Reshaping a minibinder against a Ferrovum BON domain protein

The surface this binder covers is one face of a short helix and the loop leading into it, on a BON domain-containing protein from Ferrovum sp. It offers an exposed phenylalanine, threonines and acidic side chains, with a strand and another loop alongside. The binder, a 79-residue miniprotein, lays two helices against it. All structures and outcomes here come from a structural model, so they are plausible predictions that no experiment has checked.

Target sequence: MHILKKTARMSLWFVMAVLIASCATRPPRTATELESDQQLEDAVTKQLARDPNLYARHIDVNAYRGVVTLSGFVFETTEPFEAAQVAARVPGVVSVSNQIQLEIMGRGGKR

Starting binder: SEKSKQMMQQMLQSFMQQMQQLLQQPGNMEEKMEKIGLDYAKLIIKYKDRLGPENFEKALKKLLKYFKIFKLIDKLKNQ

The two are predicted to dock like this:
């Protein structure tokens, strides 16, 4: 009886701690984090636009706590790889999520 | 180095993804596959100094190996 009561109280405390932790929402970015991410977006965008081997016009850049996501589309099969290499070299980039698609339709869109 | 090996692996994975997407299309893809193969050979050459001599050689050998496999798949797909 004594041991069972002690174990039940510890389990309830652990369950309460887990529930409190599970209800915690991820805090919004601080002003410093938001500014840093915006600077990363601008730096990556600038570097992509400067690369002569990339048609970067349709590449979208988003940064979240140093994780850069590249999305949109390109016209050459090597461009997703090259864009990720450019982004990864920018100081402050933690990692690159490469979501760039290849535009295959050939709809006569302007490059 | 580990960084150089990772780059080679990322190049080859990108090549395989492009070839797989291409082969999901109907019809004979030989001309388009040859273009992709050439473009990735040029890419490996472009990054030669960052790959180093060992991974540069490995990348070219693996590119050729995978290219031959994808050509066979395309041929069988169109029979």
């Amino acid at each position: 009886m004594h041991i069972l009561k002690k174990t039940a109280r510890m389990s309830l405390w652990f369950v309460m701690a887990v529930l409190i932790a599970s209800c915690a929402t991820r805090p919004p970015r601080t002003a410093t984090e938001l500014e840093s991410d915006q600077q990363l977006e601008d730096a990556v965008t600038k570097q992509l636009a400067r690369d002569p081997n990339l048609y970067a016009r349709h590449i979208d850049v988003n940064a979240y706590r140093g994780v850069v996501t590249l999305s949109g589309f390109v016209f050459e099969t090597t461009e997703p790889f090259e864009a990720a290499q450019v982004a990864a070299r920018v100081p402050g980039v933690v990692s690159v999520s490469n979501q760039i698609q290849l535009e295959i339709m050939g709809r006569g869109g302007k490059r | 180095s580990e960084k150089s090996k990772q780059m080679m692996q990322q190049m080859l994975q990108s090549f395989m993804q492009q070839m797989q997407q291409l082969l999901q299309q109907p019809g004979n893809m030989e001309e388009k596959m040859e273009k992709i193969g050439l473009d990735y050979a040029k890419l490996i050459i472009k990054y030669k100094d960052r790959l180093g001599p060992e991974n540069f050689e490995k990348a070219l050998k693996k590119l050729l190996k995978y290219f031959k496999i994808f050509k066979l798949i395309d041929k069988l797909k169109n029979q």

At the outset, the binder's Q10, M11, L43 and Y47 surround the target's F81, and Q10 hydrogen-bonds to target Q85. The binder's Q18, I36 and Y40 rest against target T77, while K35 and K46 form salt bridges with target E76 and E82, respectively. Each candidate is built from the baseline, the best design so far, and compared with it. Mutations are always in the binder.

1. Q25→F leaves predicted binding essentially unchanged. Q25, in a binder loop, only grazes the target's I104. Phenylalanine settles against it, a natural pairing of hydrophobic side chains, and the binder's D39 gains a hydrogen bond to target T77. These contacts bring no clear advantage, and the starting design remains the baseline.

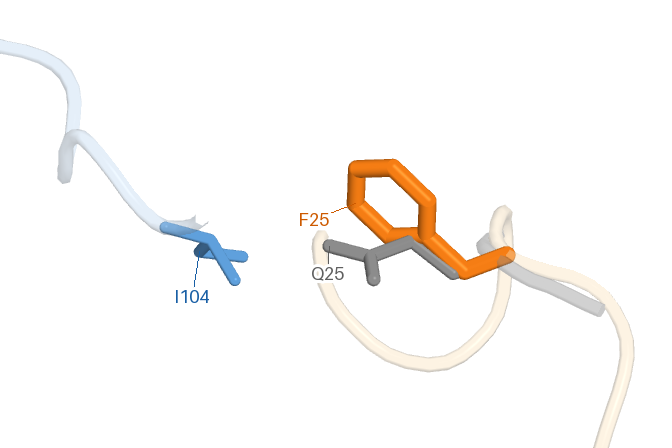
Q25→F beside target I104, with the old binder overlaid on the new pose; in the close-ups the old side chain is gray, the new one orange and target residues blue. These views use one predicted model apiece and draw its polar contacts as dashes; the discussion ignores those that don't recur across predictions.

2. With Y40→T, computed binding goes down sharply. Y40, on the second helix, lies against the target's T77 and T78 and hydrogen-bonds to the T77 backbone. The variant cannot be placed reliably on the target, perhaps because threonine is too short to fill the space of the ring.

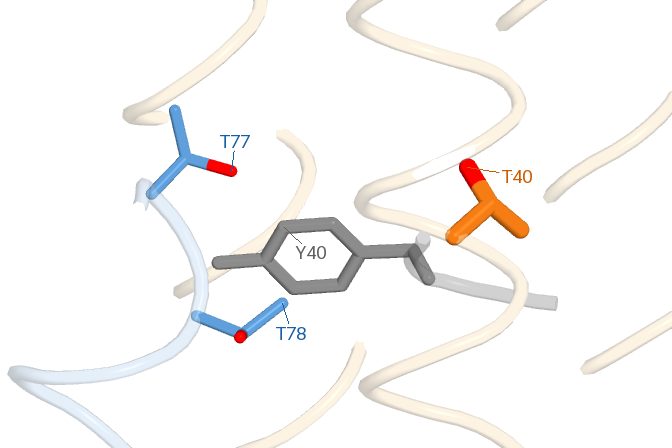
Y40→T near target T77 and T78, superimposed on the baseline pose.

3. M7→Y + Q25→K is expected to be a much weaker binder. Both original residues are peripheral, with M7 brushing the target's F81 and Q85, and Q25 brushing I104. The model finds no dependable arrangement for this candidate. A bulky tyrosine might crowd the helix, or a charge might suit I104 poorly, but the two effects cannot be separated.

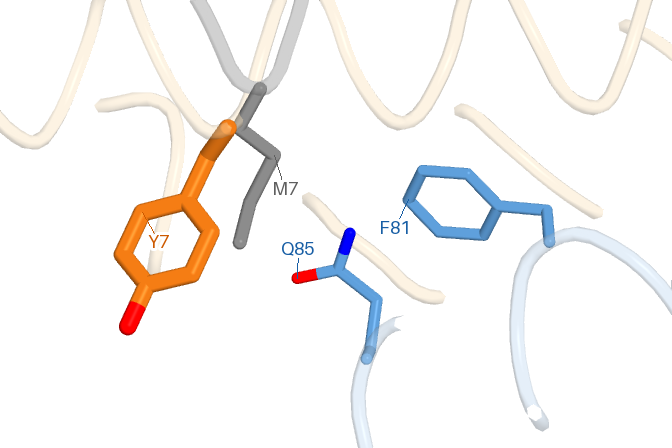
M7→Y near target F81 and Q85, superimposed on the baseline pose.

4. L43→W is predicted to weaken binding greatly. L43 sits in the middle of the interface, nestled among the target's T78, F81 and E82. With tryptophan the binder's position becomes uncertain, which suggests that a site fitting leucine cannot take the large, rigid indole.

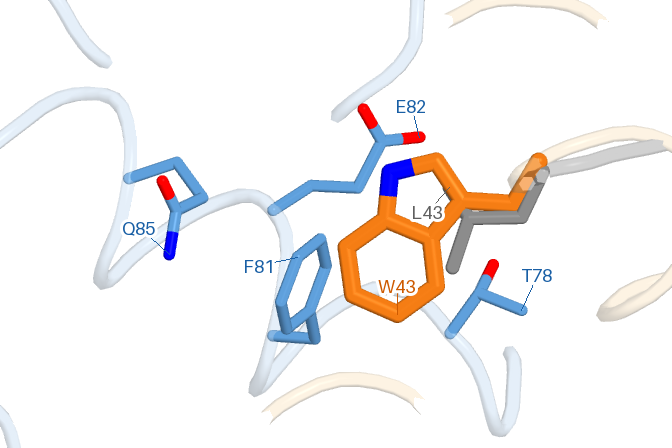
L43→W among target T78, F81, E82 and Q85, superimposed on the baseline pose.

5. Computed binding goes down for Q25→L + Y40→L. Leucine could in principle suit the target's I104, but at position 40 it gives up the ring against T77 and T78 and cannot form the backbone hydrogen bond. No trustworthy pose emerges. Given candidate 2, the loss of Y40 is the likelier cause, though neither mutation is tested alone.

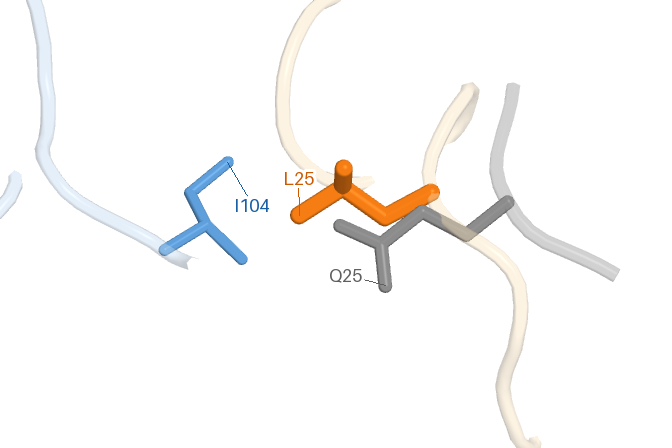
Q25→L near target I104, superimposed on the baseline pose.

6. Y40→D + Y47→F is predicted to weaken binding severely. Y47 leans on the target's F81 and hydrogen-bonds to E82, and phenylalanine lacks the hydroxyl for that bond. Aspartate at 40 replaces a ring with a negative charge near an already acidic patch. Either could explain why the model no longer settles on a complex.

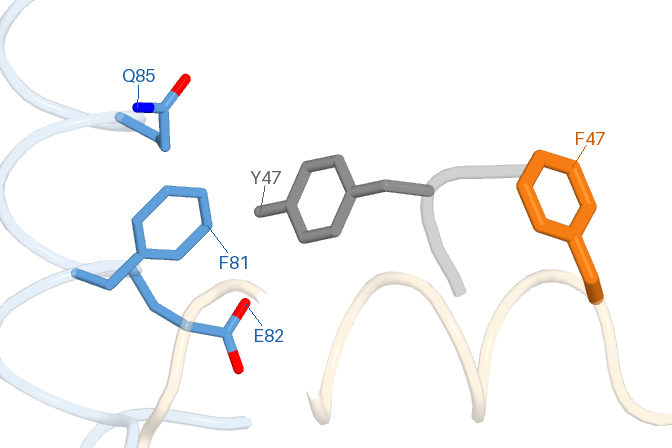
Y47→F near target F81, E82 and Q85, superimposed on the baseline pose.

7. K46→S is expected to be a far weaker binder. Serine has neither the reach nor the charge to replace the lysine's salt bridge with the target's E82, and the docking becomes unreliable. As this is a single mutation, it points to that charge pair as an important anchor.

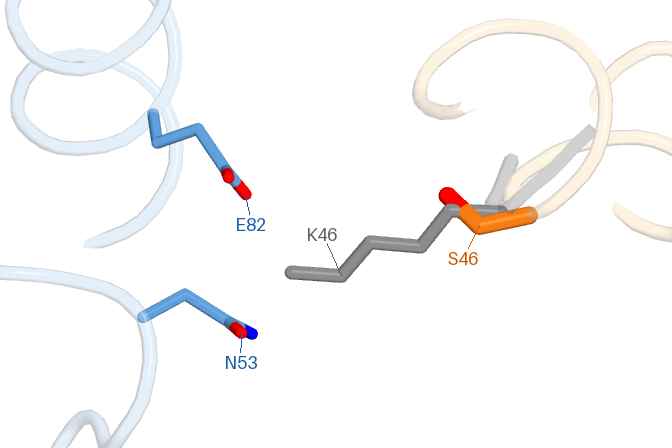
K46→S near target N53 and E82, superimposed on the baseline pose.

8. For D39→E + K46→R, computed binding goes down steeply, although both mutations conserve charge. D39 lies near the target's like-charged E76, and a longer glutamate might bring the charges closer. Arginine could still pair with target E82, but with different geometry. Without a credible pose, both explanations remain conjecture.

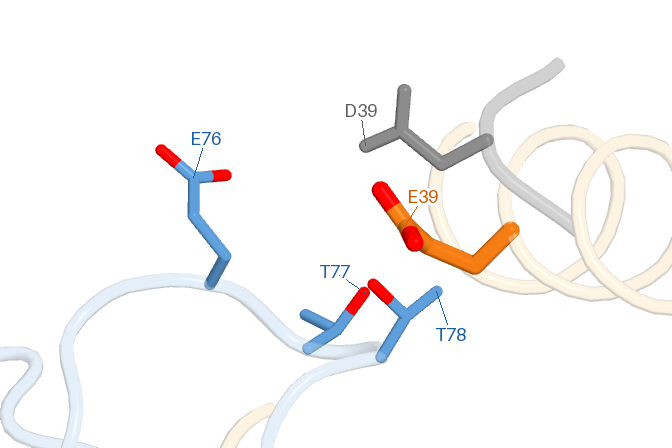
D39→E near target E76, T77 and T78, superimposed on the baseline pose.

9. D39→L + Y40→A is predicted to weaken binding by a wide margin. Leucine removes the repulsion with the target's E76, while alanine strips away the ring that covers T77 and T78. The binder's placement is again uncertain, so any benefit from removing the charge is hidden.

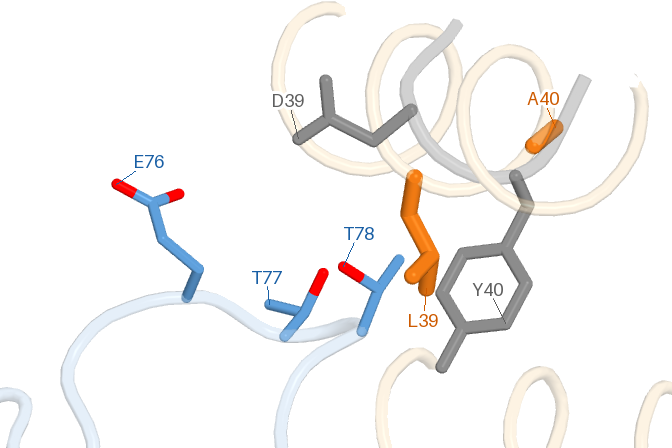
D39→L + Y40→A near target E76, T77 and T78, superimposed on the baseline pose.

10. D39→Y on its own sends computed binding far down. It also removes the like charge beside the target's E76, this time with Y40 intact, yet gives no reliable complex. Every replacement tried at 39 is larger than aspartate, so space may matter more here than charge. An unfavorable-looking contact is not necessarily easy to improve.

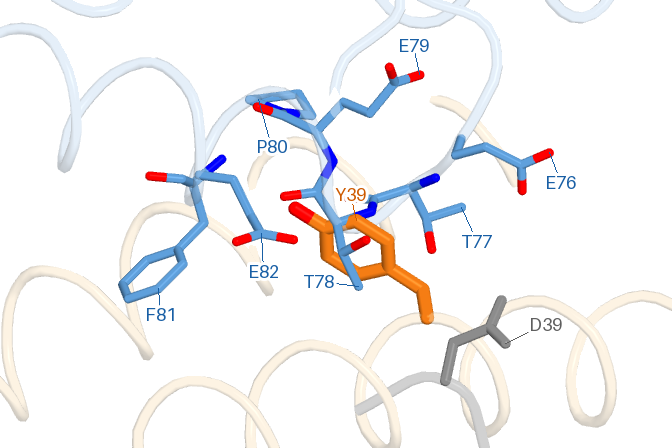
D39→Y beside the target stretch from E76 to E82, superimposed on the baseline pose.

11. L43→M is expected to be a weaker binder, though the drop is smaller than with tryptophan. Methionine is hydrophobic and close to leucine in size, but the fit against the target's T78, F81 and E82 is no longer predicted with confidence. The site seems to prefer leucine's compact, branched shape.

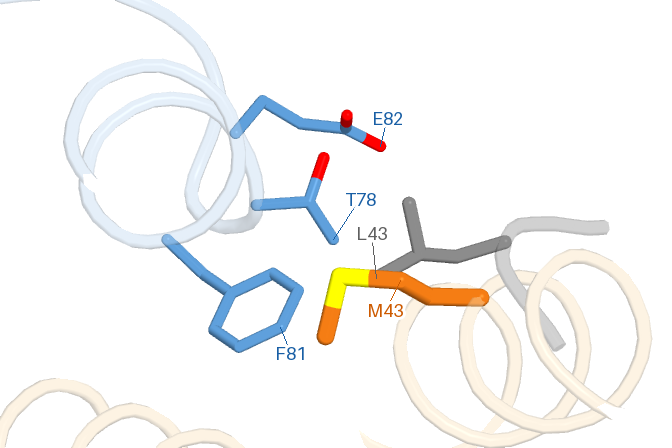
L43→M with target T78, F81 and E82.

12. Q18→M + Y40→H is predicted to strengthen binding. On the first helix, M18 keeps the contact with the target's T77 and extends to P80 and L102. H40 loses the backbone hydrogen bond but still covers target T77 and T78, so a flat ring may be what the earlier replacements lacked. The binder's M7 now meets target F81, and its Q21 lies against Q101 and hydrogen-bonds to the L102 backbone. This comparison cannot divide the credit, and both mutations enter the baseline.

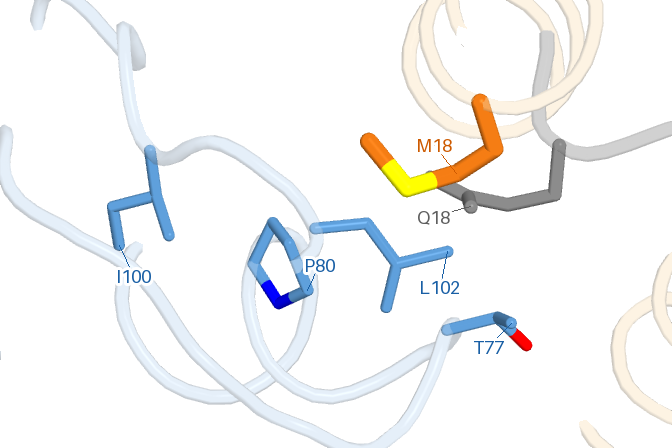
Q18→M with target T77, P80, I100 and L102.

13. With Q25→F on this baseline, computed binding goes up. Q25 already rests against the target's I104 here, and phenylalanine covers both I104 and M105. The binder's Q21 and K32 also close in on I104. Its D39 moves away from target E76 and touches T77, while H40 loses contact with T77 and T78. The same mutation was neutral in candidate 1, so its value probably depends on how the binder sits against this hydrophobic loop. F25 is carried forward.

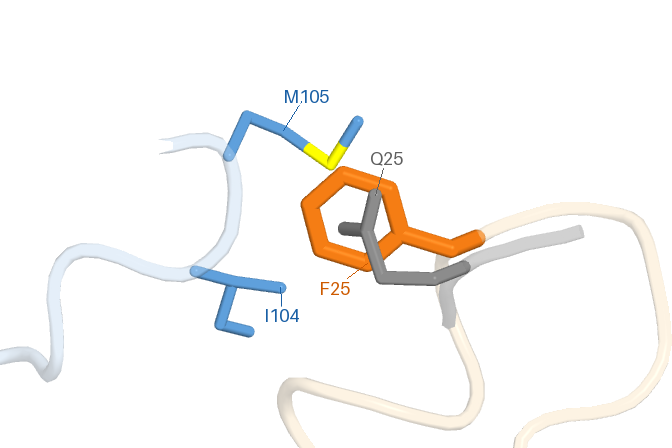
Q25→F with target I104 and M105.

14. M18→Q, which restores the original residue, is expected to be a stronger binder and becomes the baseline. Glutamine gives up the target's P80 but keeps T77 and L102, and its amide hydrogen-bonds to the T77 backbone, as methionine could not. The binder's H40 regains contact with T77, while I36 loses it. This design differs from candidate 1 only by Y40→H, so histidine evidently helps, at least alongside F25.

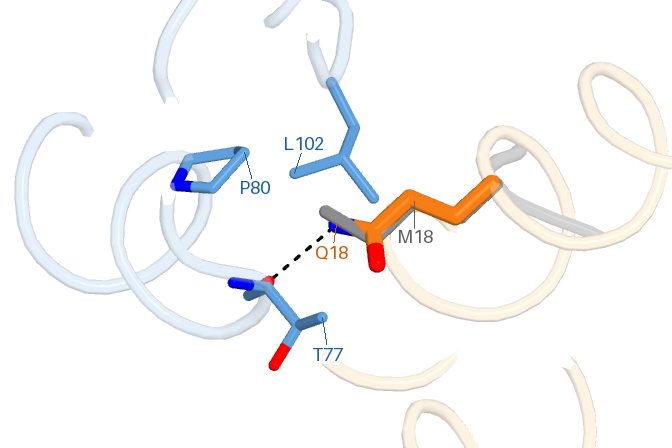
M18→Q with target T77, P80 and L102.

15. Q18→Y is predicted to weaken binding substantially. Tyrosine still touches the target's T77 and L102, but the backbone hydrogen bond disappears. Farther along the helix, the binder's Q10 loses target F81 and Q85, and Q17 loses a hydrogen bond to the target's N98 backbone, which suggests that the ring displaces the helix. The binder's D39 is back near target E76, and new contacts from K32 to target M105 and from K35 to E76 do not compensate.

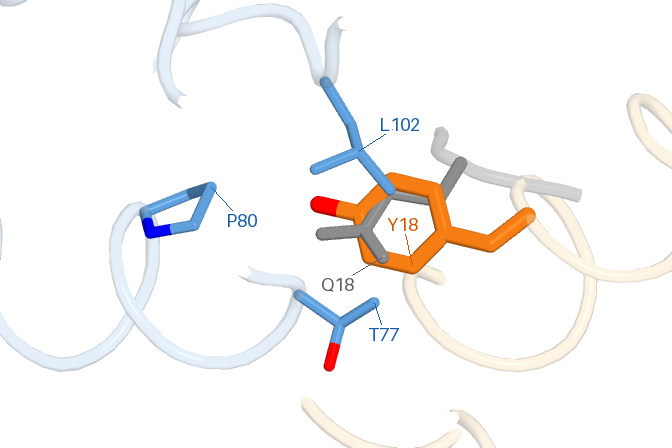
Q18→Y with target T77, P80 and L102.

16. Computed binding goes up with M11→L + S14→V. L11 keeps methionine's contact with the target's F81. S14 only skims target T77, P80 and F81, whereas valine fits against P80 and N98, plausibly filling a gap with nonpolar surface. The binder's Q10 exchanges its hydrogen bond to target Q85 for bonds to N98 and the V96 backbone, and also touches A84. Neither mutation is tested separately, and both are kept.

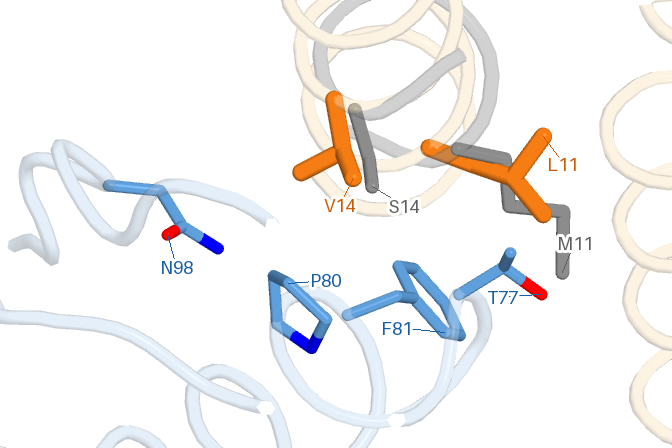
M11→L + S14→V with target T77, P80, F81 and N98.

17. Q10→R + K46→R is expected to be a weaker binder. R10 still touches the target's F81 and hydrogen-bonds to Q85, but abandons A84, V96 and N98. The binder's V14 shifts from target N98 to F81, and L43 loses target E82. R46 preserves the salt bridge to E82, so the lost bonds at position 10 look like the cause, although R46 also appears in candidate 8 and cannot be cleared.

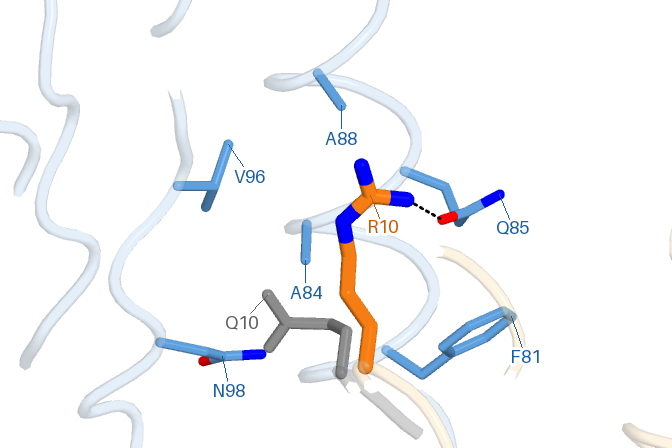
Q10→R with target F81, A84, Q85, A88, V96 and N98.

18. L11→K is predicted to weaken binding drastically, and the model can no longer place the binder with any certainty. Both leucine and methionine present a nonpolar surface to the target's F81. Lysine probably forces a charge into that sheltered contact without a partner to offset it.

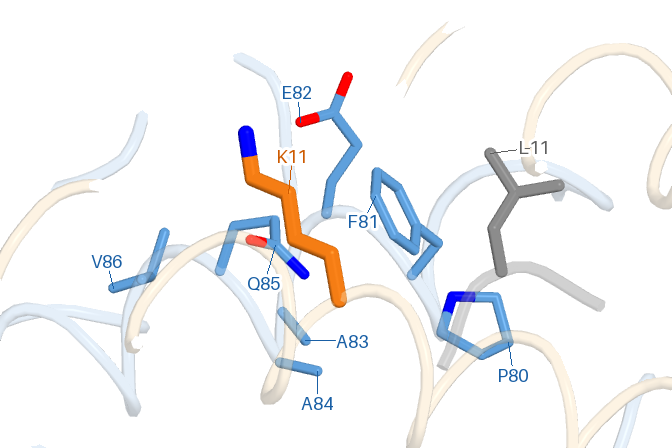
L11→K beside the target stretch from P80 to V86, superimposed on the baseline pose.

The best design is candidate 16, which carries M11→L + S14→V + Q25→F + Y40→H. It is expected to be a much stronger binder than the starting design, and its interface is modelled with confidence.

Final binder: SEKSKQMMQQLLQVFMQQMQQLLQFPGNMEEKMEKIGLDHAKLIIKYKDRLGPENFEKALKKLLKYFKIFKLIDKLKNQ

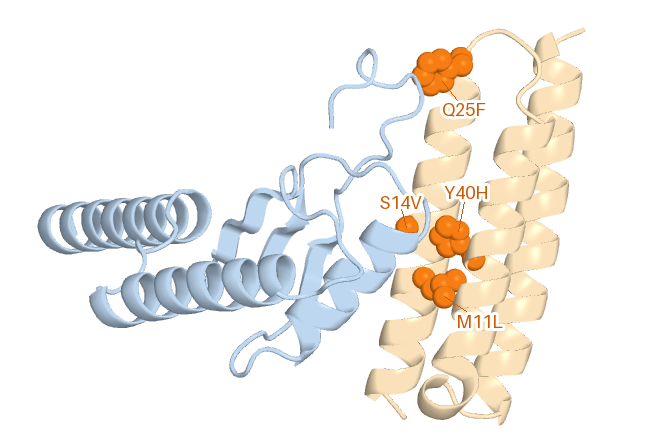
The final complex, with the target pale blue, the binder pale orange and side chains that differ from the start as orange spheres.

The predictions favor a binder that encloses the target's F81 with M7, Q10, L11, L43 and Y47, with a nonpolar residue at 11 and leucine in particular at 43. They also favor V14 against target P80 and N98, as tested together with L11, and F25 over the target's I104 and M105. The preferred polar anchors are K46 and Y47 at target E82, and glutamines that reach the target's backbone: Q10 to V96, Q17 to N98, Q18 to T77 and Q21 to L102. Position 39 does best as aspartate, hydrogen-bonded to target T77. Position 40 seems to need a ring, preferably histidine, although H40 has no direct target contact in the final model and so the contacts do not explain its benefit. The predictions argue against bulky aromatics at 18, 39 and 43, lysine at 11, a small residue at 40, and giving up the charge at 46.